# Building an interface around a loop tryptophan

A tryptophan sits in a loop of our target, a DUF4304 domain-containing protein from Bacillales, and two helices of a 67-residue minibinder gather around it. The structures and the changes in binding described here all come from computation, not from lab measurements.

Target sequence: MSLEREAMIVSLKNVVIPALREKGFKGSFPHFYRKTEERADLLMFQFSLWGGVVYIEISKCPPEGFTSISGEFRPPNKMKVYNIGNPSYGWHRHRLGGHDKVMFEFNEDTTNEVALQIKESMKEAEEWWESYPNWWK

Starting binder: KLEDFYKDQNIEGASKKDAKLAFFSYLENGLREIELKAKRGKIDEKQVIERLQDLIEDYEEFRKRYQ

Predicted complex (target, then binder):
């Protein structure tokens, strides 16, 4: 694991994860969930193969959890973003970073600045969770 | 590398199906990164080909482990 990626993880844990906790998210890096009466919101961090990029993906599922096509039930605390929104089920995932970005670029000198940008993108996430149709209904 | 993916996504102990879903999310993000960086002139055609080959190599390694 590169020093650059490790520094990015530290910045995420110092800046973004506390903001997630304030918004009611539970879980541990890189997978988080927040349960409400109407839905469970899901968030995941994923690093690029080539370094210097992190993706923030979100989804949502029923508040009690989701049963896959194979019959496996997962409560919200066991759900991951990648369990939702694949070619078999349609698109029910969203990547943060605005319409054309969908990735956050960083280097060893910018990890805190990028973490602040990711924190700001939570506005985009909240708008998506509220406006995107609850695909299970 | 693929080992970093396994560690970063906490794939250890995941079902084969979940590992495949996580991996295809990883491939999709990689393809989109190639597209965006090429479109913005950050990588040239040779680098696009090299990155596509990196994804193919990761797929072959993943397939051997989770076939």
């Amino acid at each position: 694991m590169s020093l650059e990626r490790e520094a990015m993880i530290v910045s995420l844990k110092n800046v973004v994860i506390p903001a997630l906790r304030e918004k009611g998210f539970k879980g541990s890096f890189p997978h988080f969930y927040r349960k409400t009466e109407e839905r469970a919101d899901l968030l995941m961090f994923q690093f690029s193969l080539w370094g210097g990029v992190v993706y923030i993906e979100i989804s949502k599922c029923p508040p009690e959890g989701f049963t896959s096509i194979s019959g496996e039930f997962r409560p919200p605390n066991k759900m991951k973003v990648y369990n939702i929104g694949n070619p078999s089920y349609g698109w029910h995932r969203h990547r943060l970073g605005g319409h054309d970005k969908v990735m956050f670029e960083f280097n060893e000198d910018t990890t805190n600045e990028v973490a602040l940008q990711i924190k700001e993108s939570m506005k985009e996430a909240e708008e998506w969770w509220e406006s995107y149709p609850n695909w299970w209904k | 590398k693929l080992e970093d993916f396994y560690k970063d996504q906490n794939i250890e102990g995941a079902s084969k199906k979940d590992a495949k879903l996580a991996f295809f999310s990883y491939l999709e993000n990689g393809l989109r990164e190639i597209e965006l960086k090429a479109k913005r002139g950050k990588i040239d055609e040779k680098q696009v080909i090299e990155r596509l080959q990196d994804l193919i190599e990761d797929y072959e390694e993943f397939r051997k482990r989770y076939q």

That tryptophan is Trp50, which meets the binder's Glu33 and Ile34 on helix 2 and Arg51, Asp54 and Leu55 on helix 3. Helix 2 also crosses the target's strands, while helix 1 lies near target Arg5 and His31. Each variant below makes one or more swaps in the current lead, the best binder so far, and is compared with it.

## The flanks of the Trp50 loop

L36K, on helix 2, is predicted to be neutral. Leucine rests against target Met103, and lysine keeps that contact while reaching Val102 too. Its long carbon chain may stand in for leucine, but the swap is not kept.

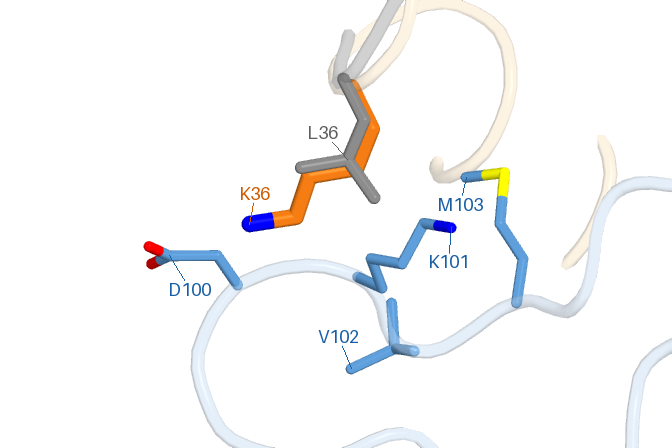
L36K beside target Val102 and Met103, with the old side chain in gray, the new one in orange and target residues in blue. Throughout, dashed lines are the polar contacts of just the one model drawn; some don't hold up in repeat predictions, and the text doesn't count them.

K1W, at the binder's N-terminus, is expected to reduce affinity. Lysine only grazes target Leu49, and tryptophan finds no lasting partner. Binder Asn29 also loses its hydrogen bond to target Glu57, though the local contacts do not explain why.

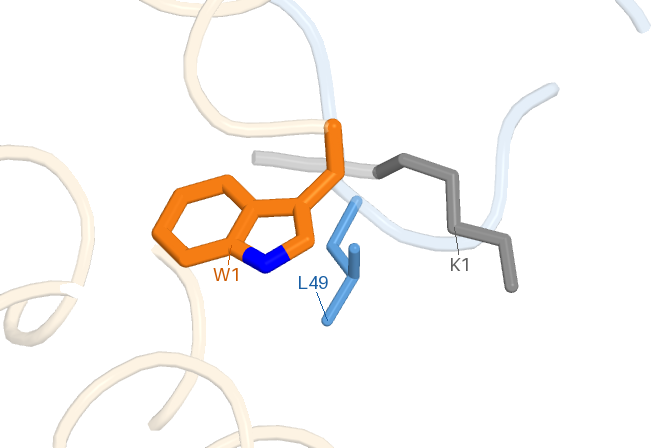
K1W near target Leu49.

On helix 3, R51I is predicted to be strongly deleterious. Arginine lies against target Trp50, but with isoleucine the binder cannot be placed reliably, so its new contacts are unknown. A short, branched side chain may be a poor match for the ring.

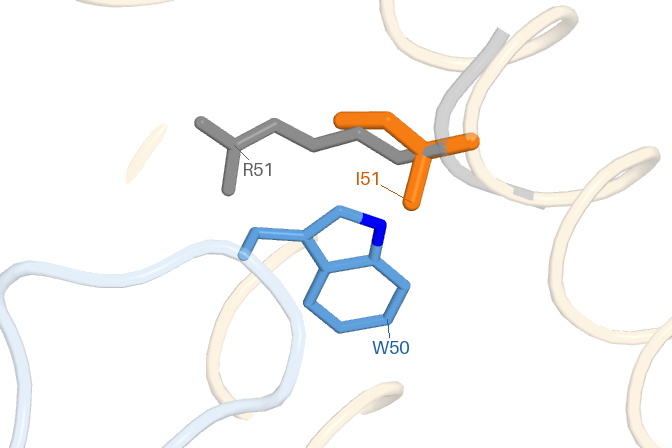
R51I with target Trp50.

## Across the target's strands

Q9M, on helix 1, should leave predicted affinity about where it is. Glutamine's hydrogen bond to the backbone of target Phe45 gives way to packing against Met44, Gln46 and Tyr82, while the binder's backbone still bonds to target His31. The trade appears even, and Gln9 stays.

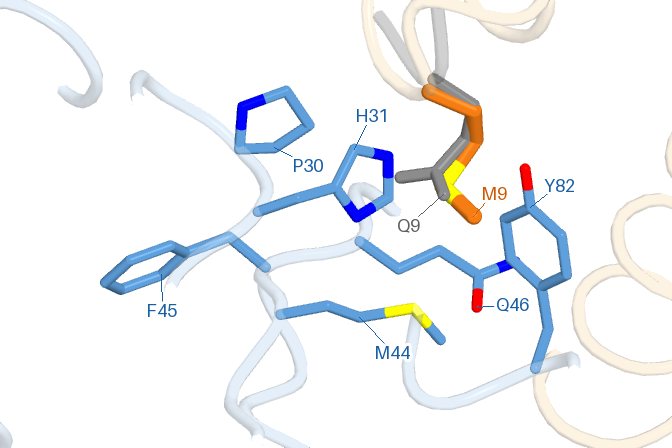
Q9M among target His31, Met44, Phe45, Gln46 and Tyr82.

The helix 2 swap R32L is expected to enhance affinity. Arginine touches target Val102 but holds its positive charge close to target Arg95. Leucine packs against both residues, probably relieving repulsion while offering a nonpolar surface to the stem of Arg95. This variant becomes the current lead.

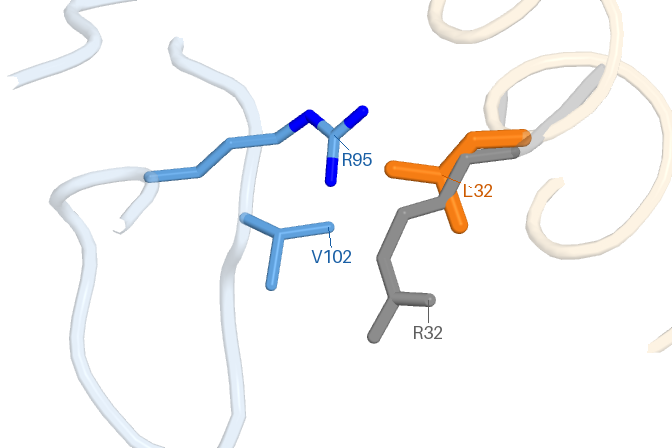
R32L beside target Arg95 and Val102.

A turn away, N29I is predicted to be deleterious. Asparagine hydrogen-bonds to target Gln46, Glu57 and Arg95, and its backbone bonds to Tyr55. Isoleucine merely leans on Gln46 and Tyr55, which likely leaves this polar cluster short of partners.

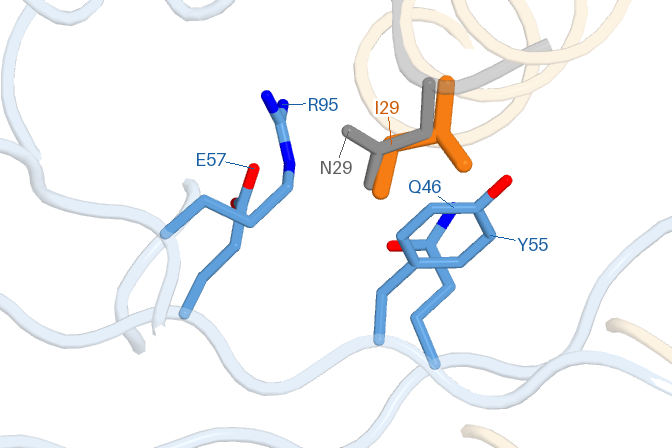
N29I amid target Gln46, Tyr55, Glu57 and Arg95.

Next door, E28D comes out neutral in the prediction. Glutamate forms salt bridges with target Arg93 and Arg95, whereas the shorter aspartate reaches only Arg95. A new hydrogen bond from binder Ser25 to target Arg93 may compensate. The current lead is unchanged.

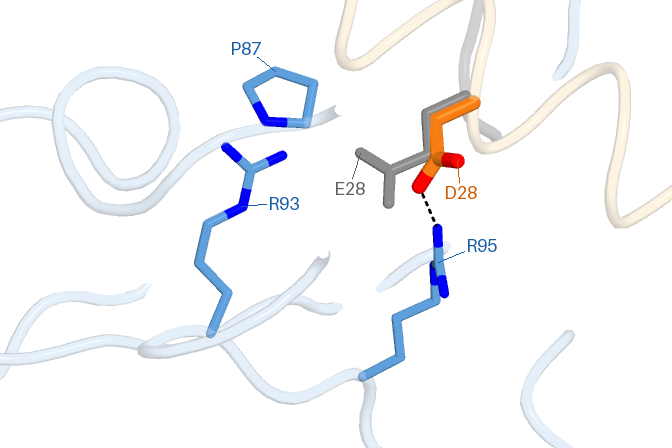
E28D with target Pro87, Arg93 and Arg95.

## The charged rim

D8S, on helix 1, is predicted to be beneficial. Aspartate packs against target Arg5 and forms a salt bridge with it, while serine only brushes Arg5 and Pro30. Elsewhere, binder Ser25 settles against target Tyr82 and some hydrogen bonds disappear, so the contacts offer no clear explanation. Ser8 joins Leu32 in the current lead.

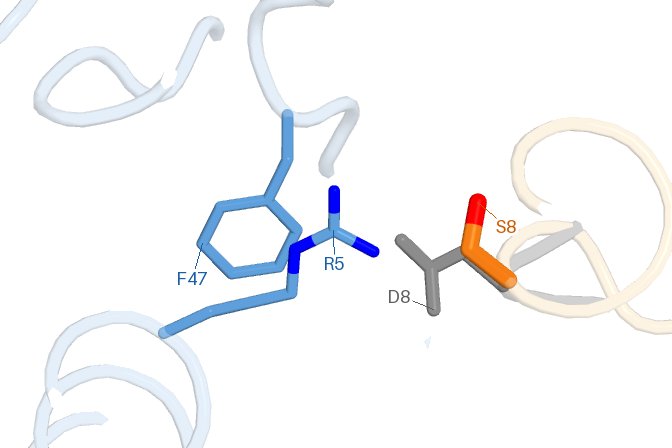
D8S near target Arg5 and Phe47.

K17H/K42N/R51L, spanning helix 2, the following loop and helix 3, is expected to reduce affinity. Histidine, like the lysine it replaces, hardly meets target Ser70. Asn42 gives up a salt bridge to target Glu105. Leu51 still lies against target Trp50, but binder Asp54 no longer packs there. Either loss could matter, and the swaps cannot be judged separately.

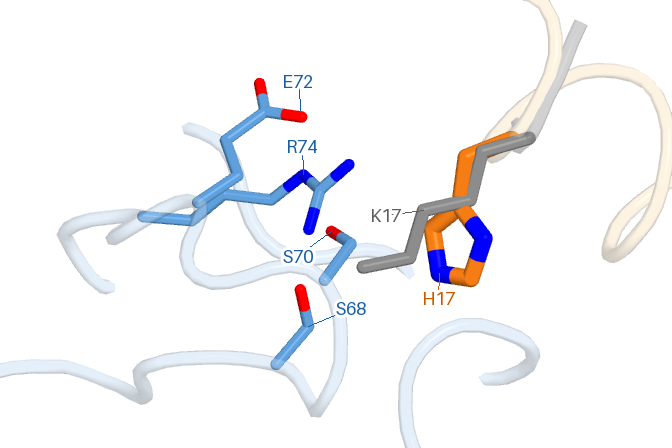
K17H near target Ser68, Ser70, Glu72 and Arg74.

## Along helix 2

For L32F/E33D/R51E, the prediction is a large reduction in affinity. Phenylalanine contacts target Tyr55, Arg95 and Val102. Aspartate preserves Glu33's hydrogen bonds to target Ser48 and Tyr55 but loses the packing with Val53 and Met103, and Glu51 scarcely reaches target Trp50. Binder Asn29 also loses its bonds to target Tyr55 and Arg95. The center of the interface seems disturbed, though no single swap can be blamed.

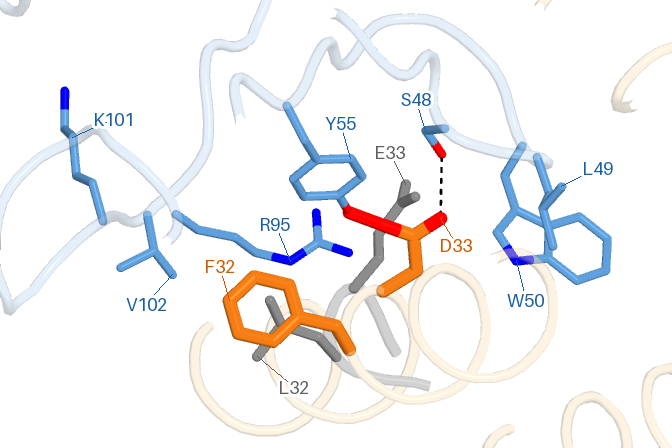
E33D and L32F with target Ser48, Trp50, Tyr55, Arg95 and Val102.

N29W is predicted to be strongly deleterious. Tryptophan lies against target Gln46, Tyr55 and Arg95 but makes none of asparagine's hydrogen bonds, and binder Glu28 loses its salt bridge to target Arg93. As with isoleucine, packing appears to be a poor substitute for polar pairing.

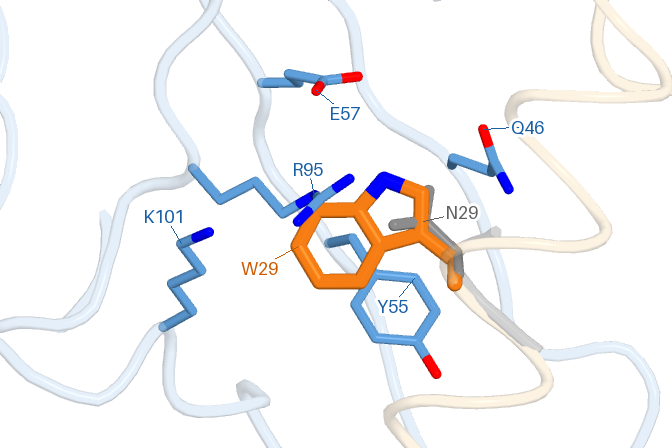
N29W amid target Gln46, Tyr55, Glu57 and Arg95.

Together, K1M/K17E/E28D are expected to enhance affinity. Where Lys17 only skims target Ser70, glutamate hydrogen-bonds to Ser68 and Ser70 and forms a salt bridge with Arg74, despite the nearby negative charge of target Glu72. Met1 loosens the contact with target Leu49, and Asp28 gives up the salt bridges to target Arg93 and Arg95. Binder Ile11 and Leu21 gain packing against target Tyr82. The Glu17 network is a plausible contributor, but that swap is never tested alone. All three carry forward.

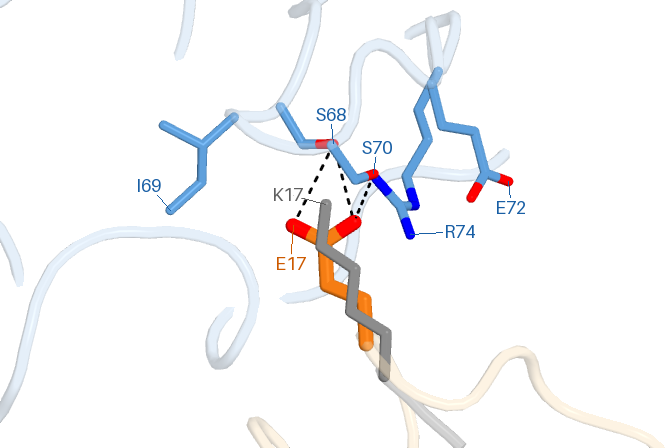
K17E beside target Ser68, Ser70, Glu72 and Arg74.

M1R/S8G/N29Y is expected to reduce affinity sharply. Arg1 gains packing against target Leu49, and Gly8, like serine, has little contact. Tyr29 presses into the target's polar cluster and keeps a hydrogen bond to Glu57, but those to Gln46, Tyr55 and Arg95 vanish. This fits the other Asn29 replacements, although the accompanying swaps may contribute.

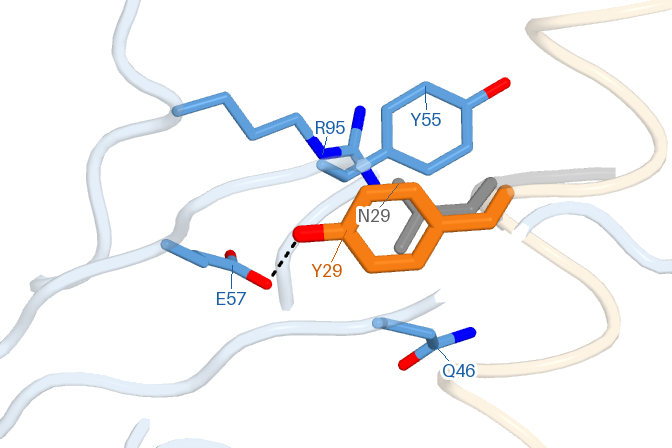
N29Y among target Gln46, Tyr55, Glu57 and Arg95.

The prediction for E33V is deleterious. Glutamate hydrogen-bonds to target Ser48 and Tyr55 while fitting against Trp50, Val53 and Met103. Valine touches Trp50 and Tyr55 but has no polar tip, suggesting that the position needs both reach and a hydrogen-bond acceptor.

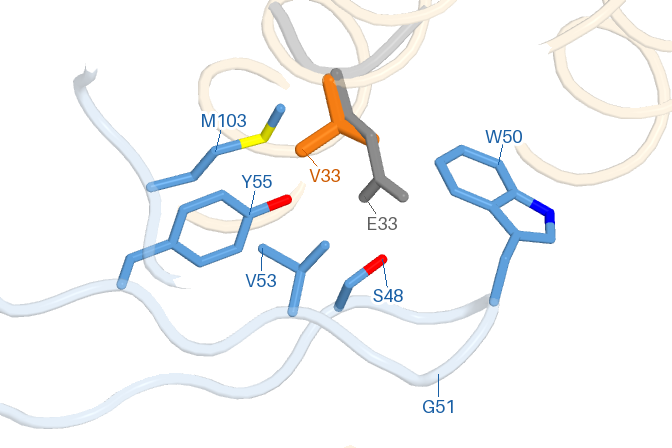
E33V with target Ser48, Trp50, Val53, Tyr55 and Met103.

## Along helix 3

R51M is predicted to be neutral. Methionine lies against target Trp50 as arginine does, so a positive charge seems dispensable. Given the isoleucine result, and more loosely the combinations containing leucine or glutamate, a long, unbranched, nonpolar stem may be what counts. Arg51 stays.

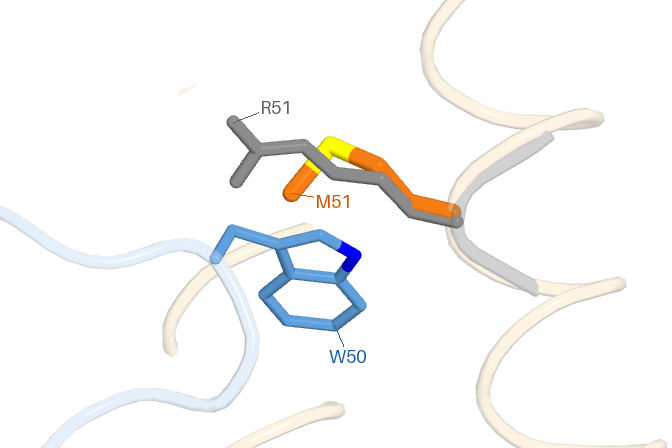
R51M beside target Trp50.

With L55V, affinity is expected to fall. Both side chains contact target Trp50, so the contacts alone do not explain the difference. The smaller valine may fill the space less snugly or support the helix less well.

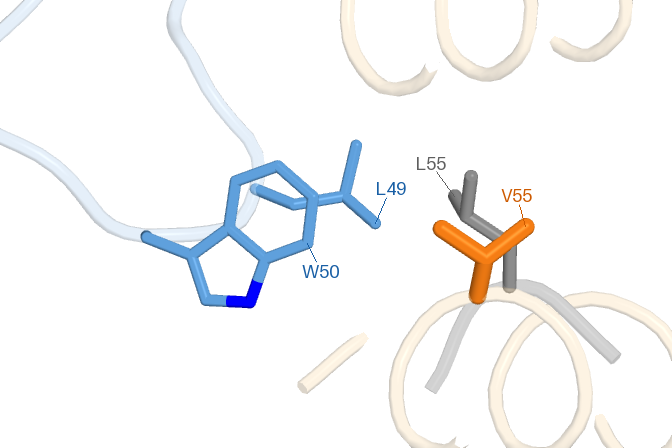
L55V near target Leu49 and Trp50.

R65K is expected to make little difference to affinity. Neither residue steadily engages the target from this spot near the binder's C-terminus, and the charge is preserved. The swap is not adopted.

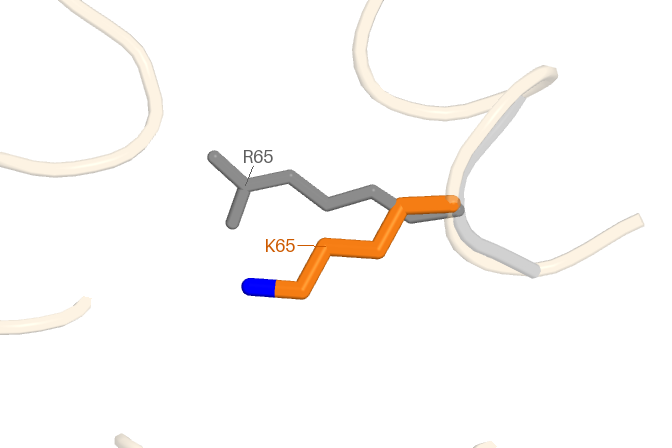
R65K, with no target residue close enough to draw.

## What this target wants

The best design overall carries K1M/D8S/K17E/E28D/R32L. It has a confidently modelled interface and is predicted to be a large improvement on the start.

Its sequence: MLEDFYKSQNIEGASKEDAKLAFFSYLDNGLLEIELKAKRGKIDEKQVIERLQDLIEDYEEFRKRYQ

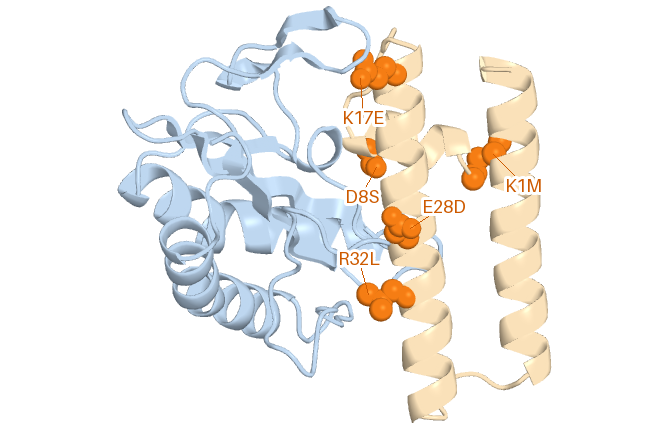
The whole final complex, with the target in pale blue, the binder in pale orange and side chains that differ from the start as orange spheres.

The predictions favor a polar center on helix 2: a compact asparagine at binder position 29 for target Gln46, Glu57 and Arg95, and glutamate at 33 for target Ser48 and Tyr55. Around target Trp50, they favor leucine at 55 and a long, flexible side chain, arginine or methionine, at 51.

Farther out, they prefer leucine at 32 beside target Arg95 and, for unclear reasons, serine at 8. Glutamate at 17 appears to suit target Ser68, Ser70 and Arg74, though its support comes from a combined variant. Binder positions 9, 28, 36 and 65 tolerate the swaps tried.

The predictions argue against a positive charge at 32, hydrophobic or aromatic replacements at 29, tryptophan at the N-terminus, and short, beta-branched side chains at 33, 51 or 55, where the binder meets the target's Trp50.